Antibody Fv replacements against a Rhodobacterales antitoxin protein

The target is the antitoxin Xre/MbcA/ParS-like toxin-binding domain-containing protein from Rhodobacterales.

Target sequence: MINKPTGGTSRANHERDGSGLTDLCARLVQKYVLDCQKFSAFYTGTATRPVWDRILNEVTGNEELAAEFSMRPQPYFDGQSIVSHCTTQEGIQAVEGFLTQVEYGVYA

Starting Fv, with the heavy chain (HC) and light chain (LC) each numbered sequentially: VH: QVQLVQSGAEVKKPGASVKVSCKASGYTDLFYYYHWVRQAPGQGLEWMGRINPASGKAKYAPRLQDRVTMTRDTSTSTVYMELSSLRSEDTAVYYCARGSIMPGISDLVWGQGTTVTVSS VL: DVVMTQSPLSLPVTLGQPASISCKSSQSLLHSDGNNYLNWFQQRPGQSPRRLIYKASNRASGVPDRFSGSGSGTDFTLKISRVEAEDVGVYYCMQSIQVHPTFGQGTRLEIK

Predicted complex (target, then binder):
Amino acid sequence: MINKPTGGTSRANHERDGSGLTDLCARLVQKYVLDCQKFSAFYTGTATRPVWDRILNEVTGNEELAAEFSMRPQPYFDGQSIVSHCTTQEGIQAVEGFLTQVEYGVYA
Amino acid sequence: QVQLVQSGAEVKKPGASVKVSCKASGYTDLFYYYHWVRQAPGQGLEWMGRINPASGKAKYAPRLQDRVTMTRDTSTSTVYMELSSLRSEDTAVYYCARGSIMPGISDLVWGQGTTVTVSS
Amino acid sequence: DVVMTQSPLSLPVTLGQPASISCKSSQSLLHSDGNNYLNWFQQRPGQSPRRLIYKASNRASGVPDRFSGSGSGTDFTLKISRVEAEDVGVYYCMQSIQVHPTFGQGTRLEIK
């Protein structure tokens, strides 16, 4: 809702620090919702659930850490997260290879 | 920024065990592997294994898997390597090294080494 | 087990001259991701090893550009364009393509 001034000139000025903060918060909320939707699909997907289980059991040992690990930008994937990469079968295979390298713990 | 400080030198008899510590100073998160690499006098480097301090899971070199155990204490940022049933050929400098678990990241830091001497 | 073979095992070099060290693996180090998982380490006398090169050709942070790595598959080379006194030490290659990484036997670089 745009609150335009009705009796003064203060309504003519818009986009103050508070207004800019509100827009930024709205964008952050939208991004978070989209990220949660991607994660939910990854967590529940038949093809991707084994990837989640592998991260949880072999890499992090903790569900909160596993969620953070799966969602964080990965330099190996040019800044994409594992969750984002796993939206295709080719991406799932690439992530499986990545996790094999992680689990082996070699100097890569 | 991060430094790995290992425990001091050890002298052991055959059949005994040794436990070497490796403490990370400074800020560290849990997404690093700690490797153990040893070097007998005048010899090359031998990878012994590594531990993931987040999960507590370790992998060991097949030649040593029956005698080596790696553990960690996340509250003190310390990892441990224990080698049992010591033999004279286990005389070596034991190094820990920390690397990111992420492939392609080159951040690798080494400890100062711990001399273990096994002699009768 | 991947066997890593270095040559030469001893390398006397005149200061300011180039040096070249070969490393051969018993199996390909080329991963399906297109990278060769071959590392080079330097160990100066009395010091811990440090990594010079990863993924065959990438210099680690803080490594001078006179060090370069090349090669693919089973044949790899470390080159030092102009050897300096601080380069004295033992150089190791190491494969990281498999769960159990293995080192070459080392090349001792000395100033003659």

Nothing here has been measured; every structure and outcome is a computed prediction.

In round 1, HC A54V + HC G104S is predicted to bind far worse than the starting design and is dropped. HC A54 in CDR-H2 rests against target T60, while HC G104 in CDR-H3 has no lasting target contact. The variant cannot be placed reliably on the target, so its new contacts are unknown. Losing glycine may restrict the shape of CDR-H3, or the beta-branched valine may sit awkwardly beside target T60.

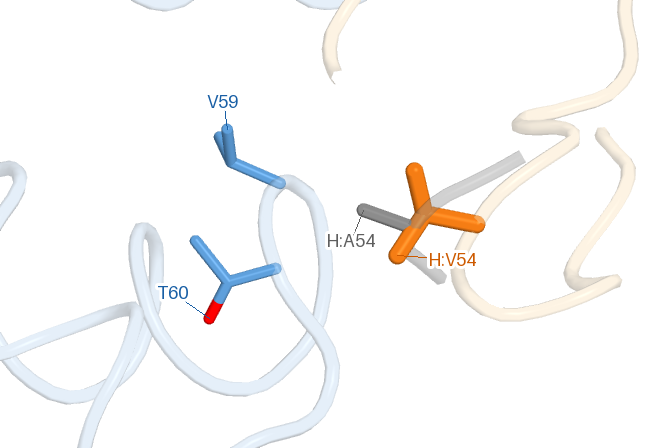
HC A54V beside target V59 and T60, with the old side chain in gray, the new one in orange and target residues in blue. Here and below, any dashes link polar atoms that lie close in one sampled model; the text goes by what most predictions agree on, which may be fewer bonds.

For HC S55F + LC V99I, in round 2, predicted binding is far lower, and the starting design stays. HC S55 grazes target E58 through G61, where a helix ends, and LC V99 lies against target Y104. No dependable pose emerges afterward. A phenyl ring may be too bulky for the serine's place, although this pair alone cannot assign the loss.

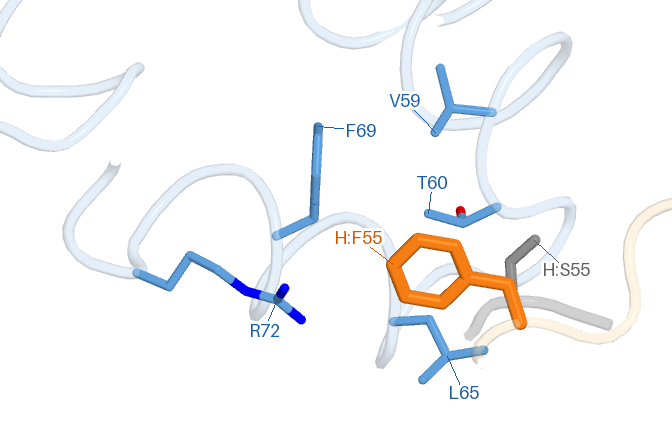
HC S55F with target V59, T60, L65, F69 and R72, the old binder overlaid on the new pose.

Round 3 looks at HC H35I + LC H31L, and the predicted call is little change in binding. HC H35 touches target Y107 and the isoleucine does not, while LC position 31 stays off the target with either side chain. HC S55 and LC R51 gain hydrogen bonds to the backbones of target E58 and Y107, respectively, and HC K57 loses its bond to the target N57 backbone. Gains and losses may cancel. The pair is not kept.

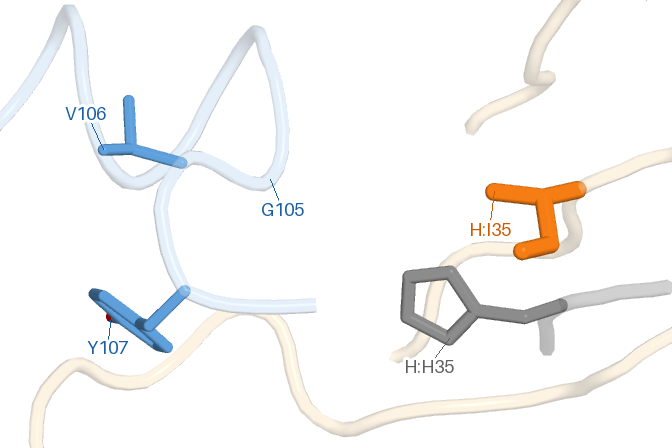
HC H35I with target G105, V106 and Y107.

Relative to the best design so far, LC L30V + LC I97V in round 4 leaves the modelled association about the same and is set aside. Neither position holds a steady contact before or after, so shortening these aliphatic side chains plausibly costs little. The hydrogen bond from HC K57 to target N57 disappears again without an evident penalty.

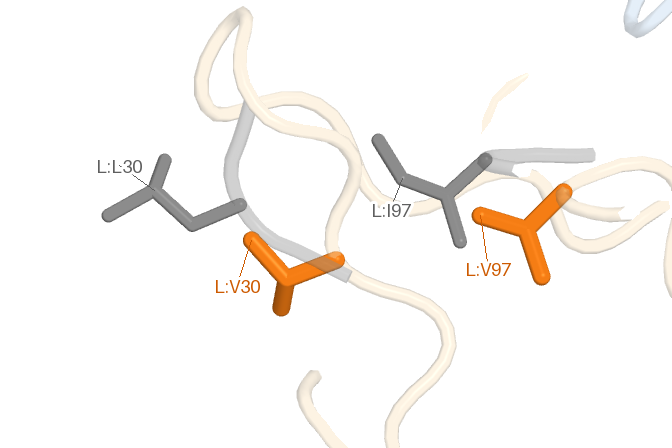
LC L30V + LC I97V, with no target residue close enough to draw.

In round 5, HC P103Y + LC Y54M weakens predicted binding and is discarded. HC P103 nestles among target Y76, F98, Q101 and V102, whereas the framework residue LC Y54 has no regular partner on the target. The variant's placement is uncertain. Proline is compact and stiffens a loop, so a likely reading is that tyrosine spoils the fit of CDR-H3 to this largely hydrophobic patch, though the LC replacement may contribute.

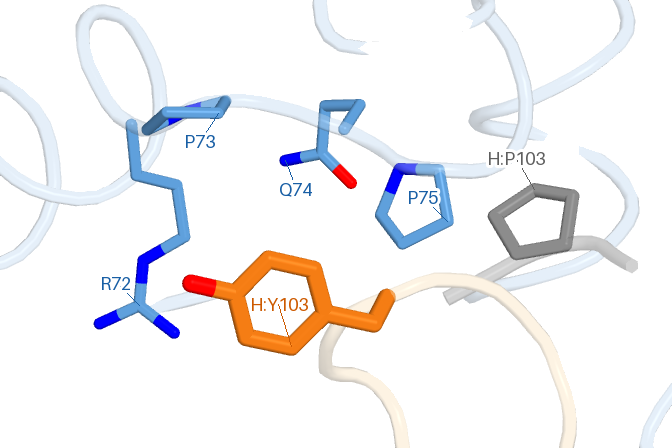
HC P103Y with target R72, P73, Q74 and P75, the old binder overlaid on the new pose.

Round 6 makes the change HC R50Y + LC V99I, and the computed outcome is essentially unchanged binding. HC R50 donates hydrogen bonds to the backbone of target E103 and Y104, a stretch that the tyrosine only brushes. LC I99 leans on target Y104 as the valine does. The arginine's bonds thus seem dispensable in this setting, and the tolerance of LC V99I points toward HC S55F as the trouble in round 2. Neither replacement is adopted.

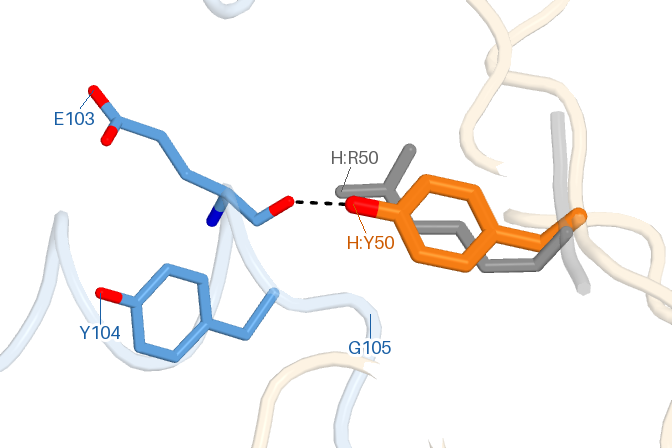
HC R50Y with target E103, Y104 and G105.

Versus the best design so far, HC K57S + LC S96T in round 7 is expected to bind worse and is dropped. HC K57 forms a salt bridge with target E58 as well as its bond to target N57, and LC S96 sits against target V106 and Y107. The new complex is too uncertain to read. Serine cannot supply the positive charge, and threonine's extra methyl may crowd the target's tail; either could explain the decline.

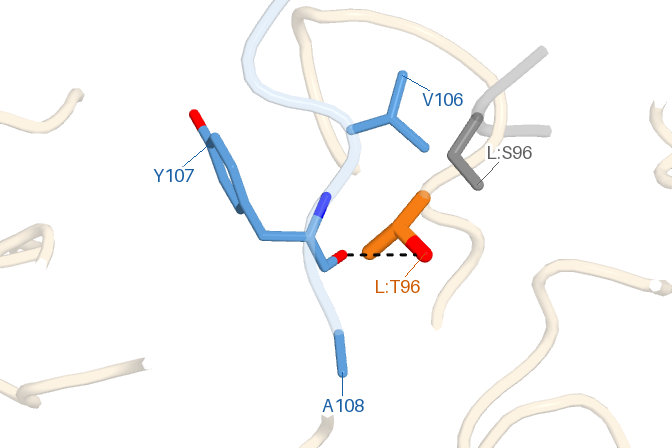
LC S96T with target V106, Y107 and A108.

For HC Y33T + LC Q98M, in round 8, modelled binding is lower, and the pair is not carried forward. HC Y33 hydrogen-bonds to the target V102 backbone and covers target G105, while LC Q98 only skims target Y104 and V106. The variant has no trustworthy pose. Glycine leaves the target backbone open to a flat ring, and threonine is probably too short to replace either tyrosine contact, although its effect is not isolated.

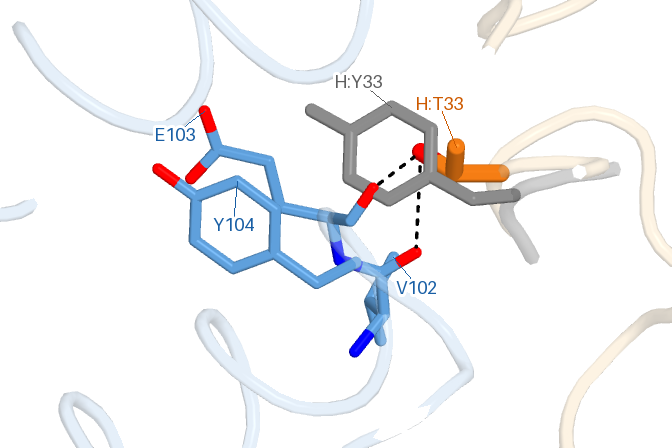
HC Y33T with target V102, E103 and Y104, the old binder overlaid on the new pose.

Round 9 tries LC H31N + LC Q98S, and the prediction is no real effect on binding. LC position 31 remains out of steady contact, and LC S98 keeps only a faint touch on target Y104. Elsewhere, HC Y33 settles against target E103, HC K59 against target Y104 and LC P101 against target Y107, while HC K57 loses its bond to target N57. The added packing brings no net benefit, so the starting design stands.

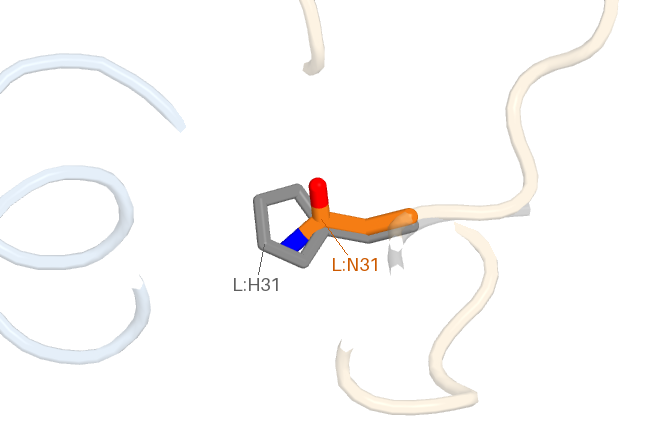
LC H31N, the old binder overlaid on the new pose, with no target residue close enough to draw.

Relative to the best design so far, HC F31S + LC Y54E in round 10 greatly weakens the predicted association and is rejected. HC F31 in CDR-H1 lies against target T60, F69 and R72, and LC Y54 has no stable contact. No clear binding arrangement remains. A small polar serine probably covers target F69 poorly, though a new charge in the LC framework could also do harm.

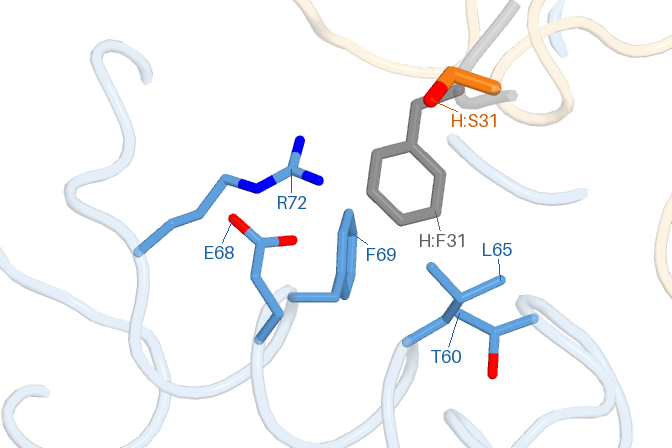
HC F31S with target T60, L65, E68, F69 and R72.

In round 11, HC M102D + HC P103I sharply weakens computed binding and is also rejected. HC M102 contacts target F69, and HC P103 occupies the patch around target F98 and V102. The altered Fv cannot be positioned with confidence. Aspartate would bring a charge to a nonpolar surface, and isoleucine, though hydrophobic, lacks proline's backbone constraint. Both could plausibly disrupt the CDR-H3 contacts.

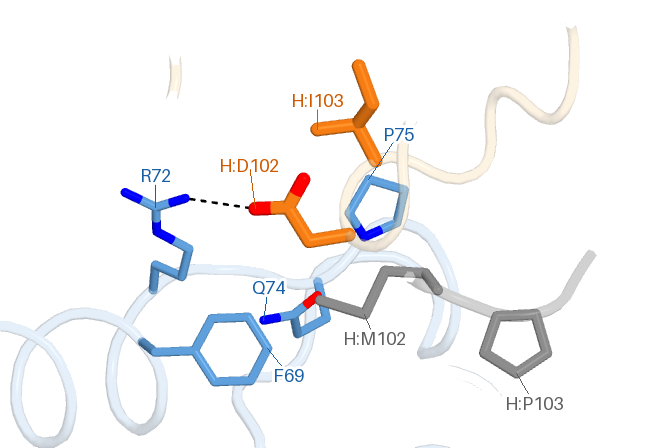
HC M102D + HC P103I with target F69, R72, Q74 and P75, the old binder overlaid on the new pose.

Round 12 introduces HC A54L + HC A97Y, and the predicted outcome is no appreciable change in binding. HC L54 keeps the alanine's contact with target T60, and HC position 97 stays off the target. The pose shifts: HC P103 trades target Y76 and Q101 for target Y107, LC H31 meets target Q101, and LC Y37 meets target V106. Since leucine can be accommodated, size alone at HC position 54 seems unlikely to explain round 1. The pair is not retained.

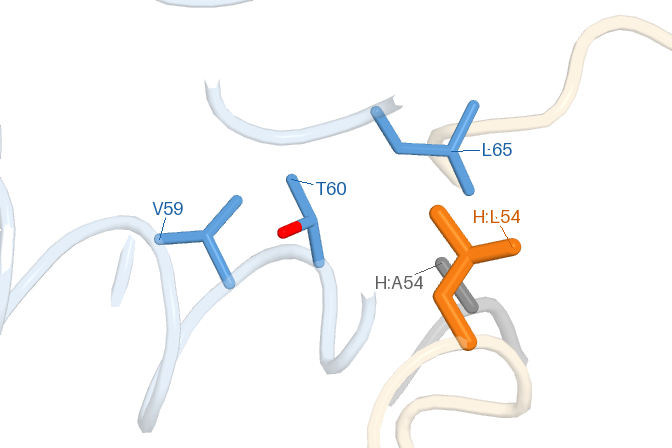
HC A54L with target V59, T60 and L65.

Versus the best design so far, HC F31L + HC G99D in round 13 is predicted to bind better, and both replacements are carried forward. HC L31 keeps the contact with target F69 but gives up target T60 and R72. HC D99 just reaches target A108, where the glycine has no steady contact. HC Y33 gains a hydrogen bond to the target E103 backbone, and the HC K57 bond to target N57 goes. Read with round 10, this suggests that HC position 31 needs to be hydrophobic but not necessarily aromatic. The aspartate may help shape CDR-H3, but neither replacement can be credited alone.

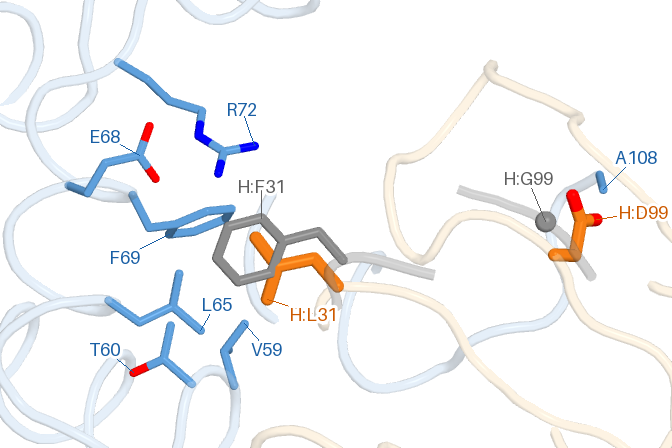
HC F31L + HC G99D with target T60, L65, F69, R72 and A108.

For HC D107E + LC I97V, in round 14, predicted binding is steady, so the round 13 design remains the best so far. Neither acidic side chain at HC position 107 engages the target. LC I97 now lightly touches target Y104, and the valine brushes both target Y104 and Y107. Such conservative replacements at the edge of the interface are consistent with a neutral result.

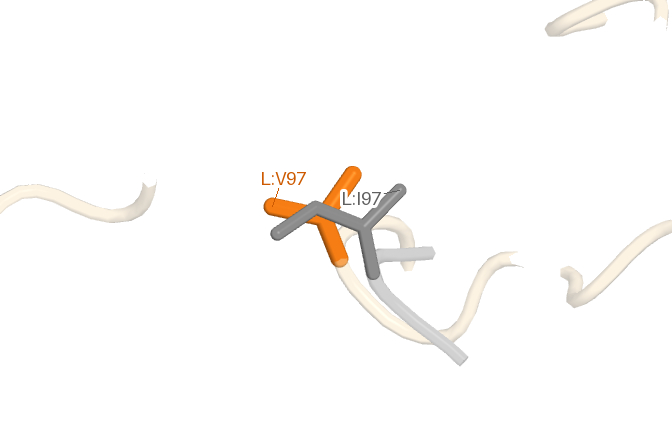
LC I97V, with no target residue close enough to draw.

Round 15 examines HC A54P + HC S55M, and the predicted call is reduced binding. HC P54 keeps target T60 and adds target L65, while HC M55 presses on target N57 through G61, which the serine only grazes. HC L31 also reaches target L65, and LC D33 and LC Y37 hydrogen-bond to target Q101, but HC M102 loses its contact with target F98. The contacts, mostly gains, do not readily explain the decline; the lost hydrophobic contact or strain in CDR-H2 may outweigh them. The pair is dropped.

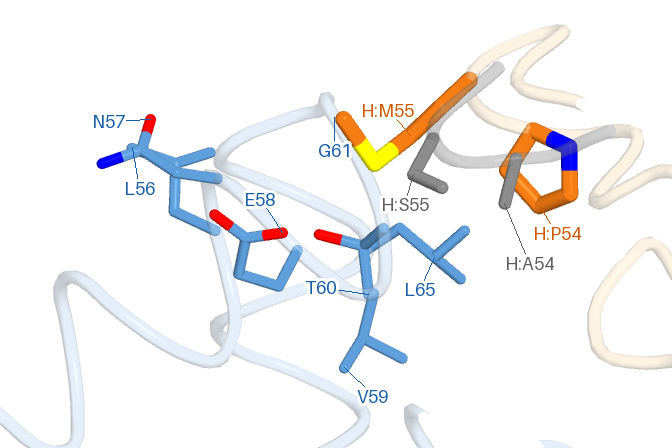
HC A54P + HC S55M with target L56 through G61 and L65.

Relative to the best design so far, HC S55K + HC D99V in round 16 greatly weakens the modelled association and is discarded. Both original contacts are light, HC S55 with target N57 through G61 and HC D99 with target A108, and the variant yields no reliable pose. Phenylalanine, methionine and lysine at HC position 55 all appear in losing pairs, which suggests that it suits a small residue. Removing the aspartate may matter too.

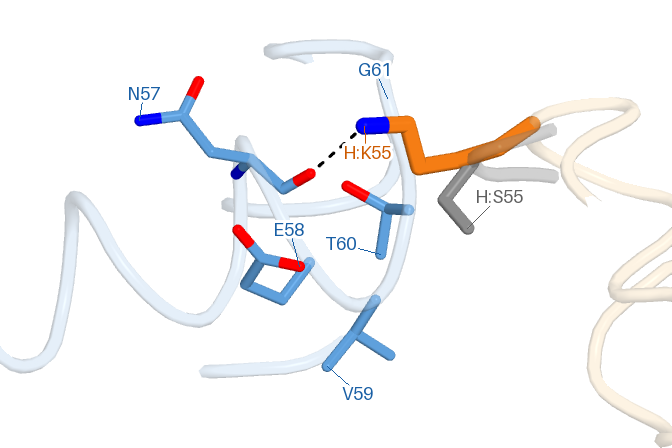
HC S55K with target N57, E58, V59, T60 and G61.

In round 17, HC N52D + HC P103L severely weakens predicted binding and is not kept. HC N52 hydrogen-bonds to the target V59 backbone, and HC P103 still sits among target Y76, F98, Q101 and V102. Where the new side chains lie is unresolved. Aspartate lacks asparagine's hydrogen bond donor and could be repelled by target E58. Leucine, like tyrosine and isoleucine, may be a poor substitute for the proline, although each comes with another replacement.

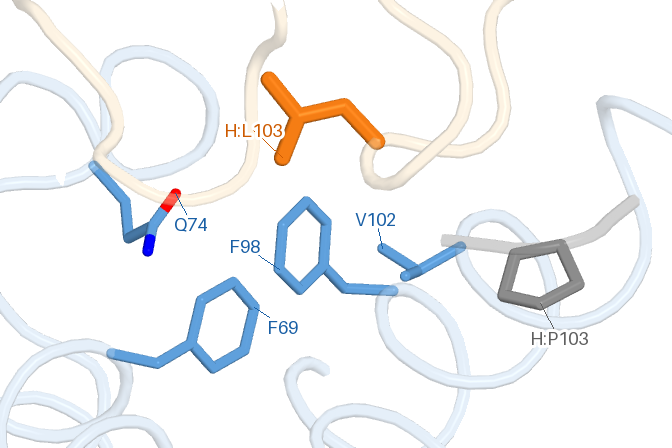
HC P103L with target F69, Q74, F98 and V102, the old binder overlaid on the new pose.

Round 18 makes the change HC P53L + LC I97V, and the predicted outcome is an improvement in binding, so both are kept. HC position 53 has no steady target contact as proline or leucine. LC position 97 goes from grazing target Y104 to hydrogen-bonding with target Y107 through its own backbone. LC I97V belongs to neutral pairs in rounds 4 and 14, where that bond is absent, so the valine alone seems insufficient. Removing the proline may relax CDR-H2 and let the Fv settle differently, but HC P53L is never tested by itself.

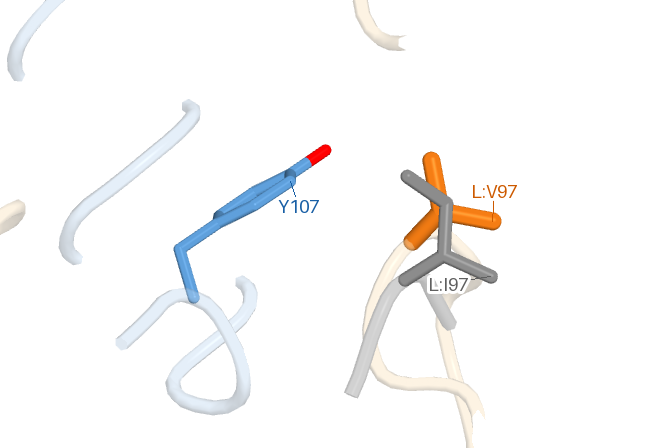
LC I97V with target Y107.

The best design overall is that of round 18, carrying HC F31L + HC P53L + HC G99D + LC I97V. It is predicted to bind far better than the start, with moderate confidence in the modelled interface.

Final sequence: VH: QVQLVQSGAEVKKPGASVKVSCKASGYTDLLYYYHWVRQAPGQGLEWMGRINLASGKAKYAPRLQDRVTMTRDTSTSTVYMELSSLRSEDTAVYYCARDSIMPGISDLVWGQGTTVTVSS VL: DVVMTQSPLSLPVTLGQPASISCKSSQSLLHSDGNNYLNWFQQRPGQSPRRLIYKASNRASGVPDRFSGSGSGTDFTLKISRVEAEDVGVYYCMQSVQVHPTFGQGTRLEIK

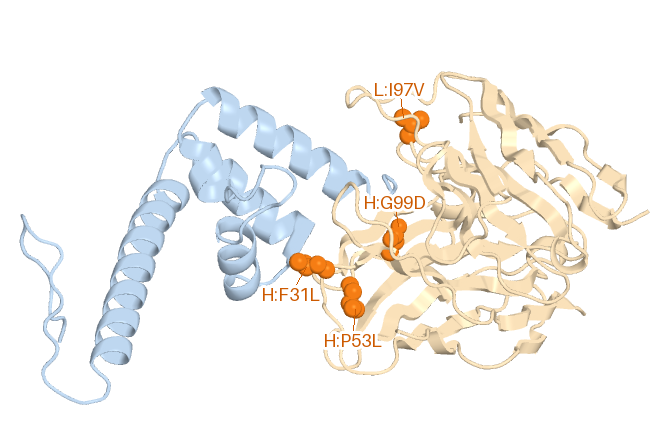
The whole final complex, with the target in pale blue, the binder in pale orange and side chains that differ from the start as orange spheres.

The predictions favor a binder that covers the target's hydrophobic helix residues and hydrogen-bonds to the backbone where its helices end. HC L30 meets target L65, HC L31 and HC M102 meet target F69, and HC I101, M102 and P103 together cover target F98 and V102. These positions appear to want nonpolar side chains, with proline at HC position 103. For the backbone bonds, the favored arrangement is tyrosine at HC position 33 facing target V102 and E103, asparagine at HC position 52 facing target V59, and a small serine at HC position 55 facing target E58, with the positive HC K57 alongside. HC R50 bonds to target E103 and Y104 but seems more replaceable.

The LC holds the target's C-terminal end. Aliphatic LC V99 lies on target Y104, small polar LC S96 on target V106 and aromatic LC Y54 on target A108, while LC H31, LC Y37 and the backbone of LC V97 gather around target Y107.

Because all replacements come in pairs, the cautions are inferences. The predictions argue against polar or charged residues facing target F69, bulk at HC position 55, and giving up HC P103, HC Y33 or HC N52. They also suggest that extra contacts do not guarantee a gain, and that loop positions with little direct contact, such as HC positions 53 and 99, are worth exploring.